Scientist: A helical surface that mixes leucines and isoleucines with charged side chains poses a chemical problem: how do you cover the greasy parts without stranding a charge away from water? Here that surface belongs to a metal-sensing transcriptional repressor from Bacillota.

The target sequence is: MKKYDKKMKNRLKRATGQLTGILKMMESGEECIDVVTQLTAVRSSLDSLIGLIVAENLKELLLDKEVTDKEEKLEQAIKLIIKK

The starting design, an 80-residue minibinder, is: SKTDELMRILDEAEAALKAGDNPESARKILRVFAGLLPSEGLQEPMEEFIDVAPKDAKDLQLVINALRRILKERKAAEDQ

Computed backbone of the complex, before any changes:
Amino acid sequence: MKKYDKKMKNRLKRATGQLTGILKMMESGEECIDVVTQLTAVRSSLDSLIGLIVAENLKELLLDKEVTDKEEKLEQAIKLIIKK
Amino acid sequence: SKTDELMRILDEAEAALKAGDNPESARKILRVFAGLLPSEGLQEPMEEFIDVAPKDAKDLQLVINALRRILKERKAAEDQ
């Protein structure tokens, strides 16, 4: 079973820091548009991270000679994104 | 419908795969398919996956088969 790599974890850590910064903006009374703009950027980066995690799982499924029923496992992995 | 449109593109990719000695025509069509996915967060990762991970026609066929099953299930839900 694959594990999350350091690049994926660092992207999540960056998003966490961005959210902390946004909370500080809210606490200091920054304008709504500025706060929403930053939240939108974080949401976009998390969507990209989700896609990256799934894509890496798909790569591992294709490369693993011991996995049977690859077609079904590929289907299940892709559904996590398309059907949510 | 959008689902029918996506299924047609998969059919084109499979036809290109079976007609040619070079699977790269099918890969390019699948890359177009990935760019039409409804989630913006999925498009780039799927394009990169399609470009990099399937090594040969067998791998590309597995990807096509998986995608077709997902679209068939979605189509069945739409018809209810």

Colleague: Every structure here is predicted, and every binding outcome is computed from those structures rather than measured. Each variant is made from the best design so far, the parent. The starting design has no reliable placement on the target.

Scientist: How does the binder variant p.Pro45Ser + p.Ala66Arg stack up against that parent?

Colleague: Behind it in predicted binding, so the parent stays. Helix 3 gains a small hydroxyl and helix 4 a long, positive side chain, but neither design docks convincingly, so contacts cannot explain the loss.

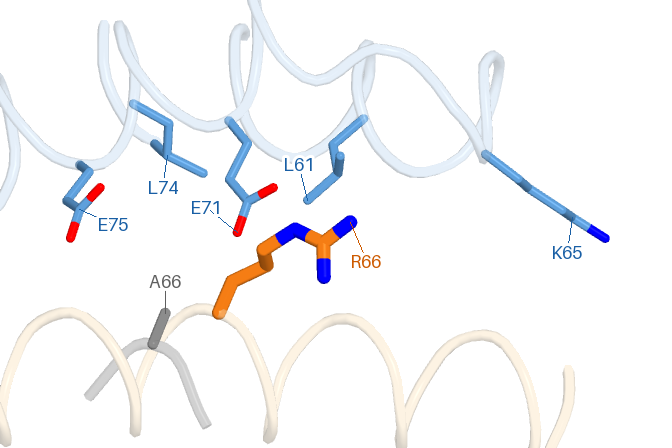
The binder mutation p.Ala66Arg, with the old side chain gray, the new one orange, and target residues including Glu71, Leu74 and Glu75 blue. In every panel, a dashed line is a polar contact in that particular model; the text goes by what most predictions agree on, which may be fewer bonds.

Scientist: What is the expected outcome of p.Pro45Leu + p.Leu62Lys?

Colleague: Probably diminished binding, and both are dropped. They add a hydrophobic side chain to helix 3 and replace one with a charge in helix 4. The placement remains too uncertain to say why that hurts.

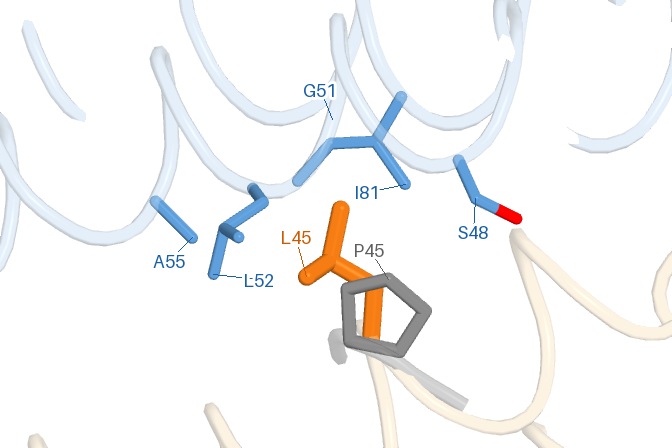
The p.Pro45Leu site with target Ser48, Gly51 and Leu52.

Scientist: Can p.Ala19Lys + p.Arg69Lys be regarded as beneficial?

Colleague: No, the pair is predicted to be inconsequential and is not kept. Helix 1 gains a positive charge and helix 4 swaps one for another, still without a settled binding mode.

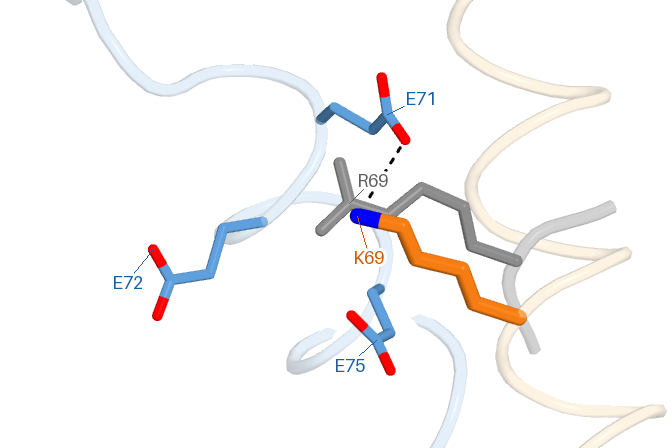
The p.Arg69Lys site with target Glu71, Glu72 and Glu75.

Scientist: I'm worried p.Leu67Phe might wreck binding. Should I be?

Colleague: No, it is predicted to enhance it, and Phe67 joins the parent. The binder now takes a defined position, with this helix 4 ring against target Ile78. As the only mutation, it earns the credit, plausibly because the broader side chain fills the space beside that isoleucine better.

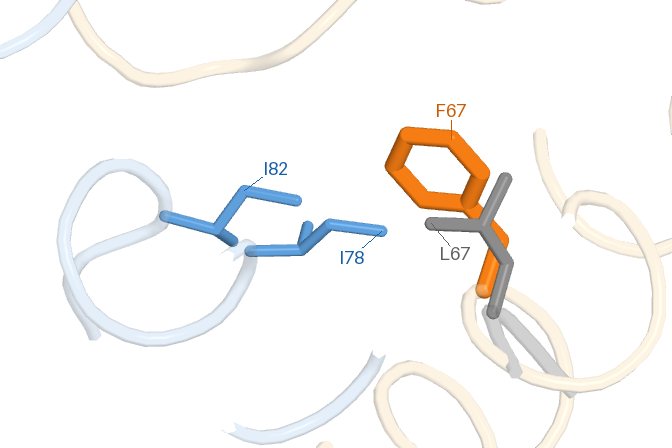
The p.Leu67Phe site with target Ile78 and Ile82.

Scientist: Is the p.Glu73Asn + p.Arg74Lys variant a poorer binder than the parent?

Colleague: No, it is modelled as equivalent, so the parent stands. In helix 4, Glu73 has a salt bridge to target Lys79 but lies near the like charge of target Glu75. Asn73 only grazes both, perhaps cancelling an attraction and a repulsion together. Lys74 loses arginine's hydrogen bond to the target Lys83 backbone but keeps the positive charge.

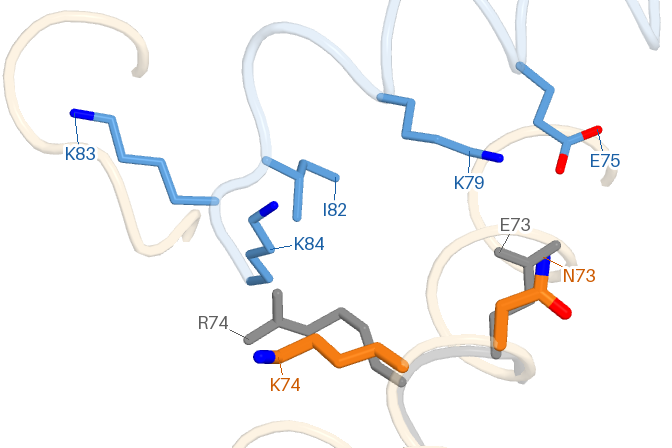
The p.Glu73Asn + p.Arg74Lys sites with target Glu75, Lys79, Lys83 and Lys84.

Scientist: How does p.Pro45His + p.Val63Ile compare with the parent?

Colleague: Ahead of it in the predictions, and both carry forward. In helix 3, Pro45 only rests on target Gly51. His45 lies across target Ser48, Gly51 and Leu52, hydrogen bonding to the serine's side chain and backbone. Position 63 in helix 4 trades a faint contact with target Leu74 for one with target Leu62. Histidine looks the likelier contributor, though it is not tested alone.

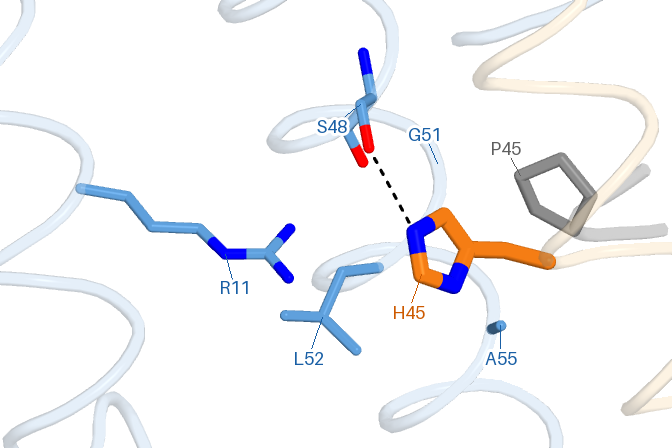
The p.Pro45His site with target Ser48, Gly51 and Leu52.

Scientist: What should we expect from p.Leu42Ala + p.Phe49Tyr?

Colleague: Greatly diminished predicted binding, so neither stays. Both sit in helix 3. Leu42 covers target Ile50 and Ile81, and Phe49 covers target Leu58, Lys59 and Leu62. In the variant the binder shifts: Ala42 meets target Asp47, while Tyr49 moves to target Gly51 and Leu52 and hydrogen bonds to the Ser48 backbone. Uprooting two hydrophobic anchors probably outweighs the new contacts.

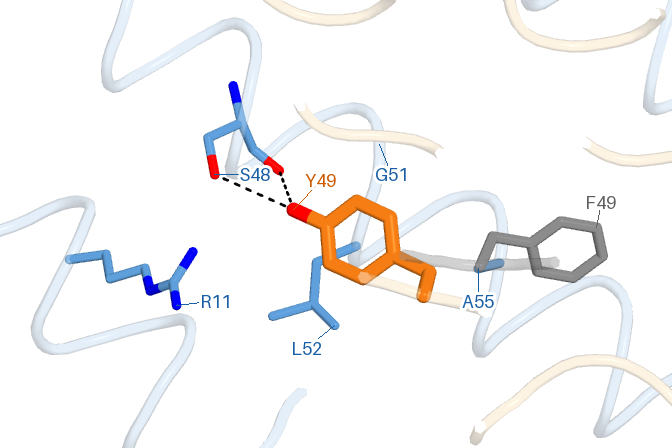
The p.Phe49Tyr site, with the old binder laid onto the new pose, beside target Ser48, Gly51 and Leu52.

Scientist: Does p.Arg74Met count as beneficial for engaging the target?

Colleague: No, it is predicted to be severely detrimental and is discarded. In this parent, Arg74 donates a hydrogen bond to the backbone of target Ile82, at the end of a helix. Methionine lies against target Ile82 and Lys83 but cannot replace that bond. Exposed carbonyls at a helix end tend to suit a positive donor, which would also fit the earlier tolerance of lysine.

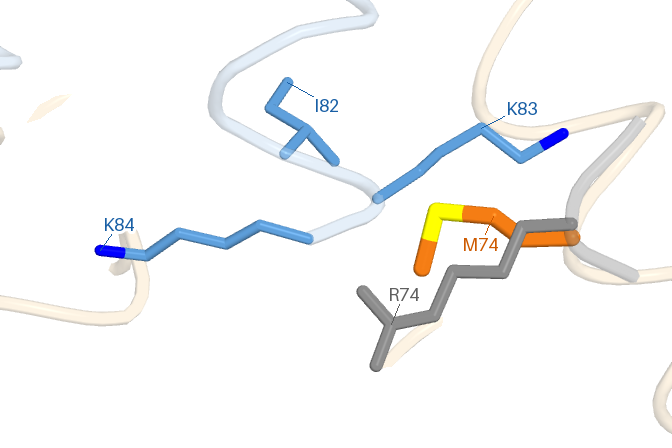
The p.Arg74Met site with target Ile82, Lys83 and Lys84.

Scientist: Should I worry about p.Leu42Phe + p.Leu71Tyr?

Colleague: No, the pair seems to leave predicted binding alone, and the parent is retained. Phe42 keeps target Ile81 and exchanges Ile50 for Gly51 and Val54. In helix 4, Tyr71 only brushes target Ile82, where leucine sits snugly. A gain might offset a loss, or both may matter little.

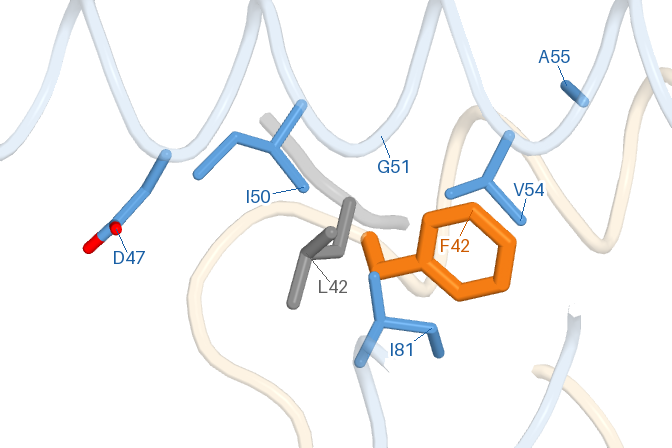
The p.Leu42Phe site with target Ile50, Gly51, Val54 and Ile81.

Scientist: Does p.Ala66Gly make a poorer binder?

Colleague: No, a computed equivalent, and Ala66 stays. Its methyl group on helix 4 meets target Leu74 and Glu75, whereas glycine just skims target Ile78. New contacts from binder Leu62 to target Glu71 and Leu74, and from binder Phe67 to target Ile81, may compensate.

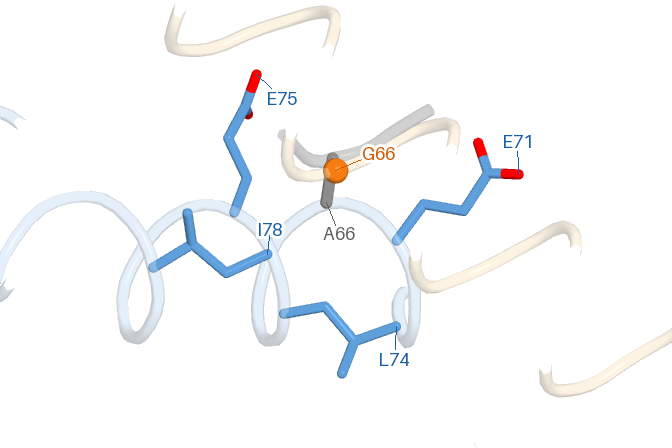
The p.Ala66Gly site with target Leu74, Glu75 and Ile78.

Scientist: Is binding impaired by p.Ala53Leu + p.Glu73Ser?

Colleague: Yes, impaired in the model, so both are dropped. Ala53, in a loop, nestles against target Lys59, and Glu73 pairs with target Lys79. Neither replacement holds a contact, and the binder shifts. Leucine may be too bulky there, but the lost salt bridge could also matter.

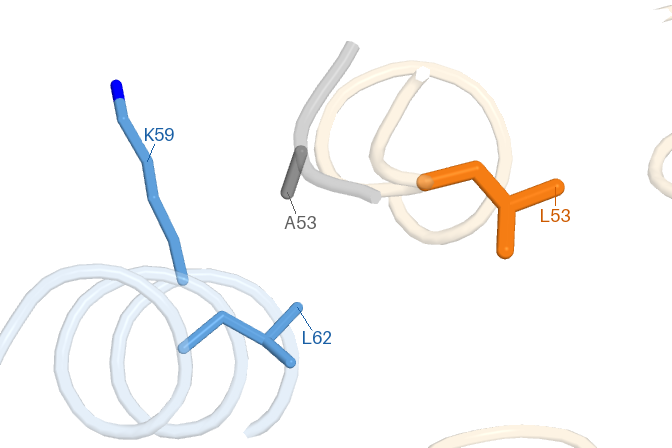
The p.Ala53Leu site with target Lys59 and Leu62.

Scientist: Where does p.Phe49Ile + p.Arg69Lys stand against the parent?

Colleague: Behind it on predicted binding, and it is set aside. Phe49 spans target Leu58, Lys59 and Leu62, but isoleucine reaches only Leu58. Lys69 preserves arginine's salt bridge to target Glu75, so losing the broad ring is the likelier cause.

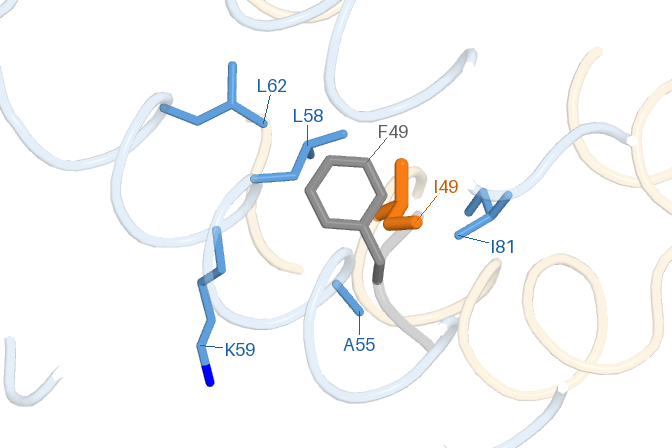
The p.Phe49Ile site with target Leu58, Lys59 and Leu62.

Scientist: What is the expected outcome of p.Leu42Tyr + p.Glu47Lys?

Colleague: Much improved predicted binding, making this the parent. Tyr42 retains leucine's contacts with target Ile50 and Ile81 and adds target Asp47, which also gains a hydrogen bond from binder Ser39. A ring with a polar tip plausibly suits this boundary between greasy and charged surface. Lys47, also in helix 3, has no lasting target contact, although its charge reversal could contribute.

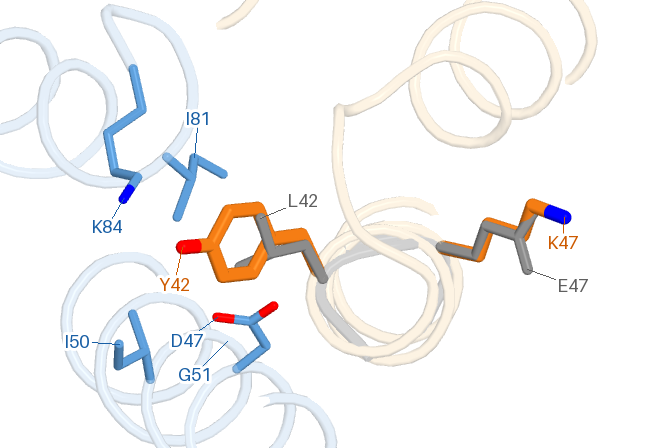
The p.Leu42Tyr + p.Glu47Lys sites with target Asp47, Ile50 and Ile81.

Scientist: Can p.Leu37Ala + p.Arg74Glu be considered helpful?

Colleague: No, the pair is computed to be strongly detrimental and is rejected. The loop residue Leu37 loses only glancing contacts with target Ile82 and Ile81. Glu74 forfeits the hydrogen bond to the target Ile82 backbone. As with methionine, losing the positive donor is a plausible cause.

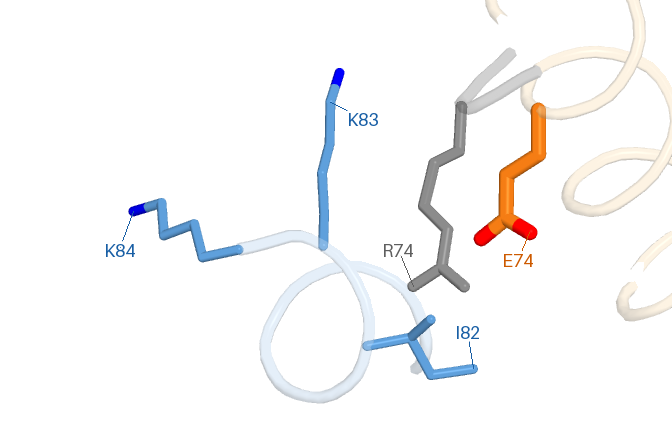
The p.Arg74Glu site with target Ile82, Lys83 and Lys84.

Scientist: I'm uneasy about p.Ser39Phe + p.Asn65His. Should I be?

Colleague: Yes, binding is predicted to worsen, so the parent stays. In the loop, Phe39 still touches target Asp47 but lacks serine's hydrogen bond to it. In helix 4, His65 loses asparagine's bond to target Glu71. Two carboxylates each lose a partner, and either loss could matter.

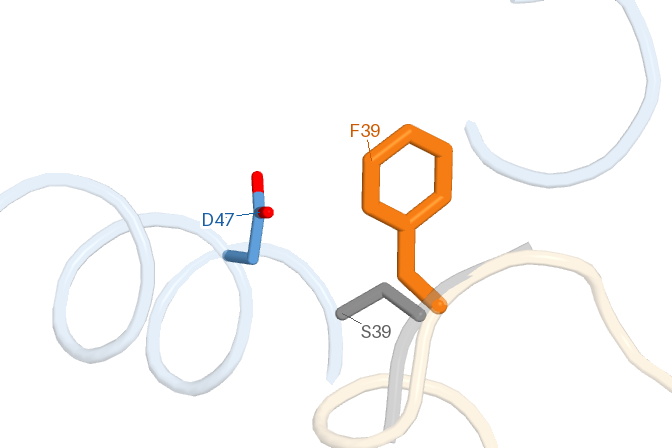
The p.Ser39Phe site with target Asp47.

Scientist: Is p.Tyr42Asp + p.Glu73Ser a poorer binder than the parent?

Colleague: Yes, far poorer by prediction, and it is not kept. Asp42 retains only target Ile81, and the hydrogen bonds from binder Ser39 to target Asp47 and binder His45 to the target Ser48 side chain disappear. A short acid probably covers the isoleucines badly and repels target Asp47. Position 73 gives up only marginal contacts.

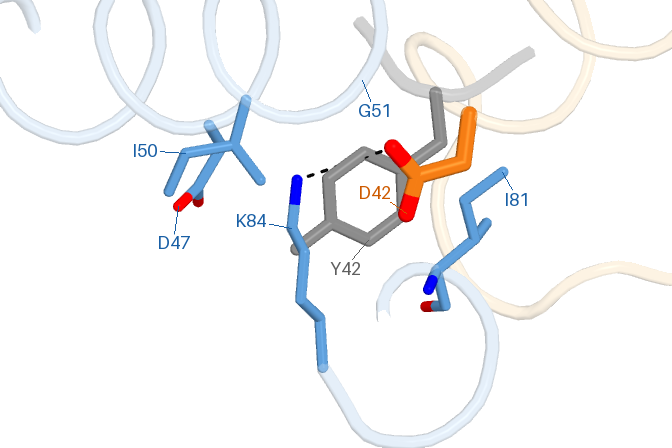
The p.Tyr42Asp site with target Asp47, Ile50 and Ile81.

Scientist: Does p.Lys2Glu + p.Ile70Gln impair binding?

Colleague: Not at all; predicted binding is enhanced, and both enter the parent. In helix 1, Lys2 has no stable partner, whereas Glu2 forms a salt bridge with target Lys84. In helix 4, Gln70 keeps target Glu75, Lys79 and Ile82 while exchanging Lys83 for Ile78. Binder Asn65 loses its bond to target Glu71. Charge pairing or adjusted packing might explain the gain.

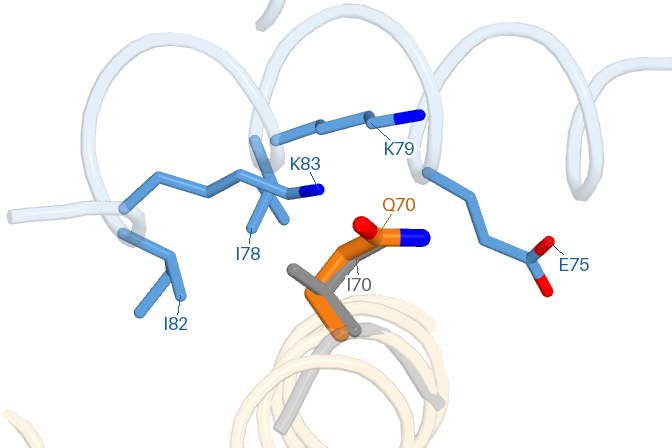
The p.Ile70Gln site with target Glu75, Ile78, Lys79 and Ile82.

Scientist: How does p.Asp59Glu + p.Gln70Ile stack up?

Colleague: Roughly level in the predictions, so the parent remains. Either acid at position 59 in helix 4 leans on target Leu62, and Ile70 keeps glutamine's contacts while adding target Lys83. The Glu2 salt bridge vanishes as one appears between binder Glu73 and target Lys83. Neither Gln70 nor that particular Glu2 pairing therefore looks indispensable.

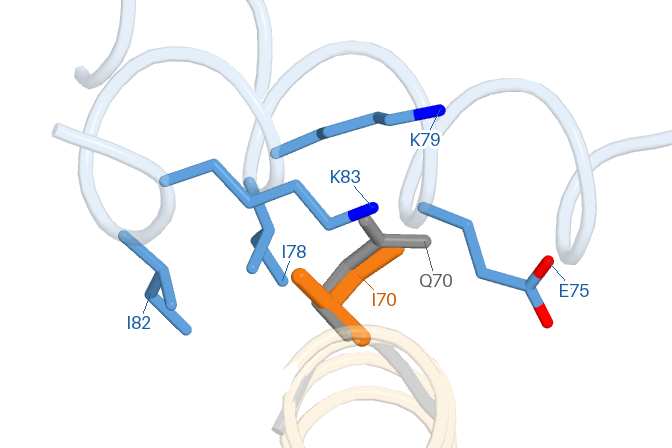
The p.Gln70Ile site with target Glu75, Ile78, Lys79, Ile82 and Lys83.

Scientist: Which design comes out best overall?

Colleague: The one carrying p.Lys2Glu + p.Leu42Tyr + p.Pro45His + p.Glu47Lys + p.Val63Ile + p.Leu67Phe + p.Ile70Gln. Its predicted binding is far better than the starting design's, and its interface is modelled with confidence.

Its sequence is: SETDELMRILDEAEAALKAGDNPESARKILRVFAGLLPSEGYQEHMKEFIDVAPKDAKDLQLIINAFRRQLKERKAAEDQ

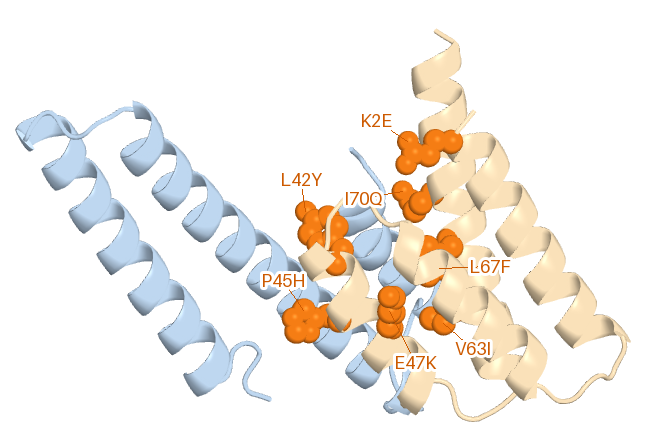
The whole final complex, with the target pale blue, the binder pale orange, and side chains that differ from the start as orange spheres.

Scientist: So what does this target want from a binder?

Colleague: The predictions favor broad rings over its hydrophobic surface: binder Phe67 on target Ile78 and Ile82, binder Phe49 across target Leu58, Lys59 and Leu62, and binder Tyr42 where target Ile50 and Ile81 meet Asp47. Binder Met46 adds nonpolar cover between them.

Around that core they favor hydrogen bond donors: binder Ser39 for target Asp47, binder His45 for target Ser48, and a positive side chain at binder position 74 for the backbone around target Ile82. Binder Arg69 supplies a salt bridge to target Glu75, while binder positions 59 and 70 appear more forgiving.

They argue against alanine or aspartate at binder position 42, replacing Phe49 with isoleucine or tyrosine, bulk at loop positions 39 and 53, and a nonpolar or acidic residue at 74. The evidence is firmest for Phe67 and Arg74, where single mutations isolate the effect. The other preferences are inferred from paired mutations and modelled contacts.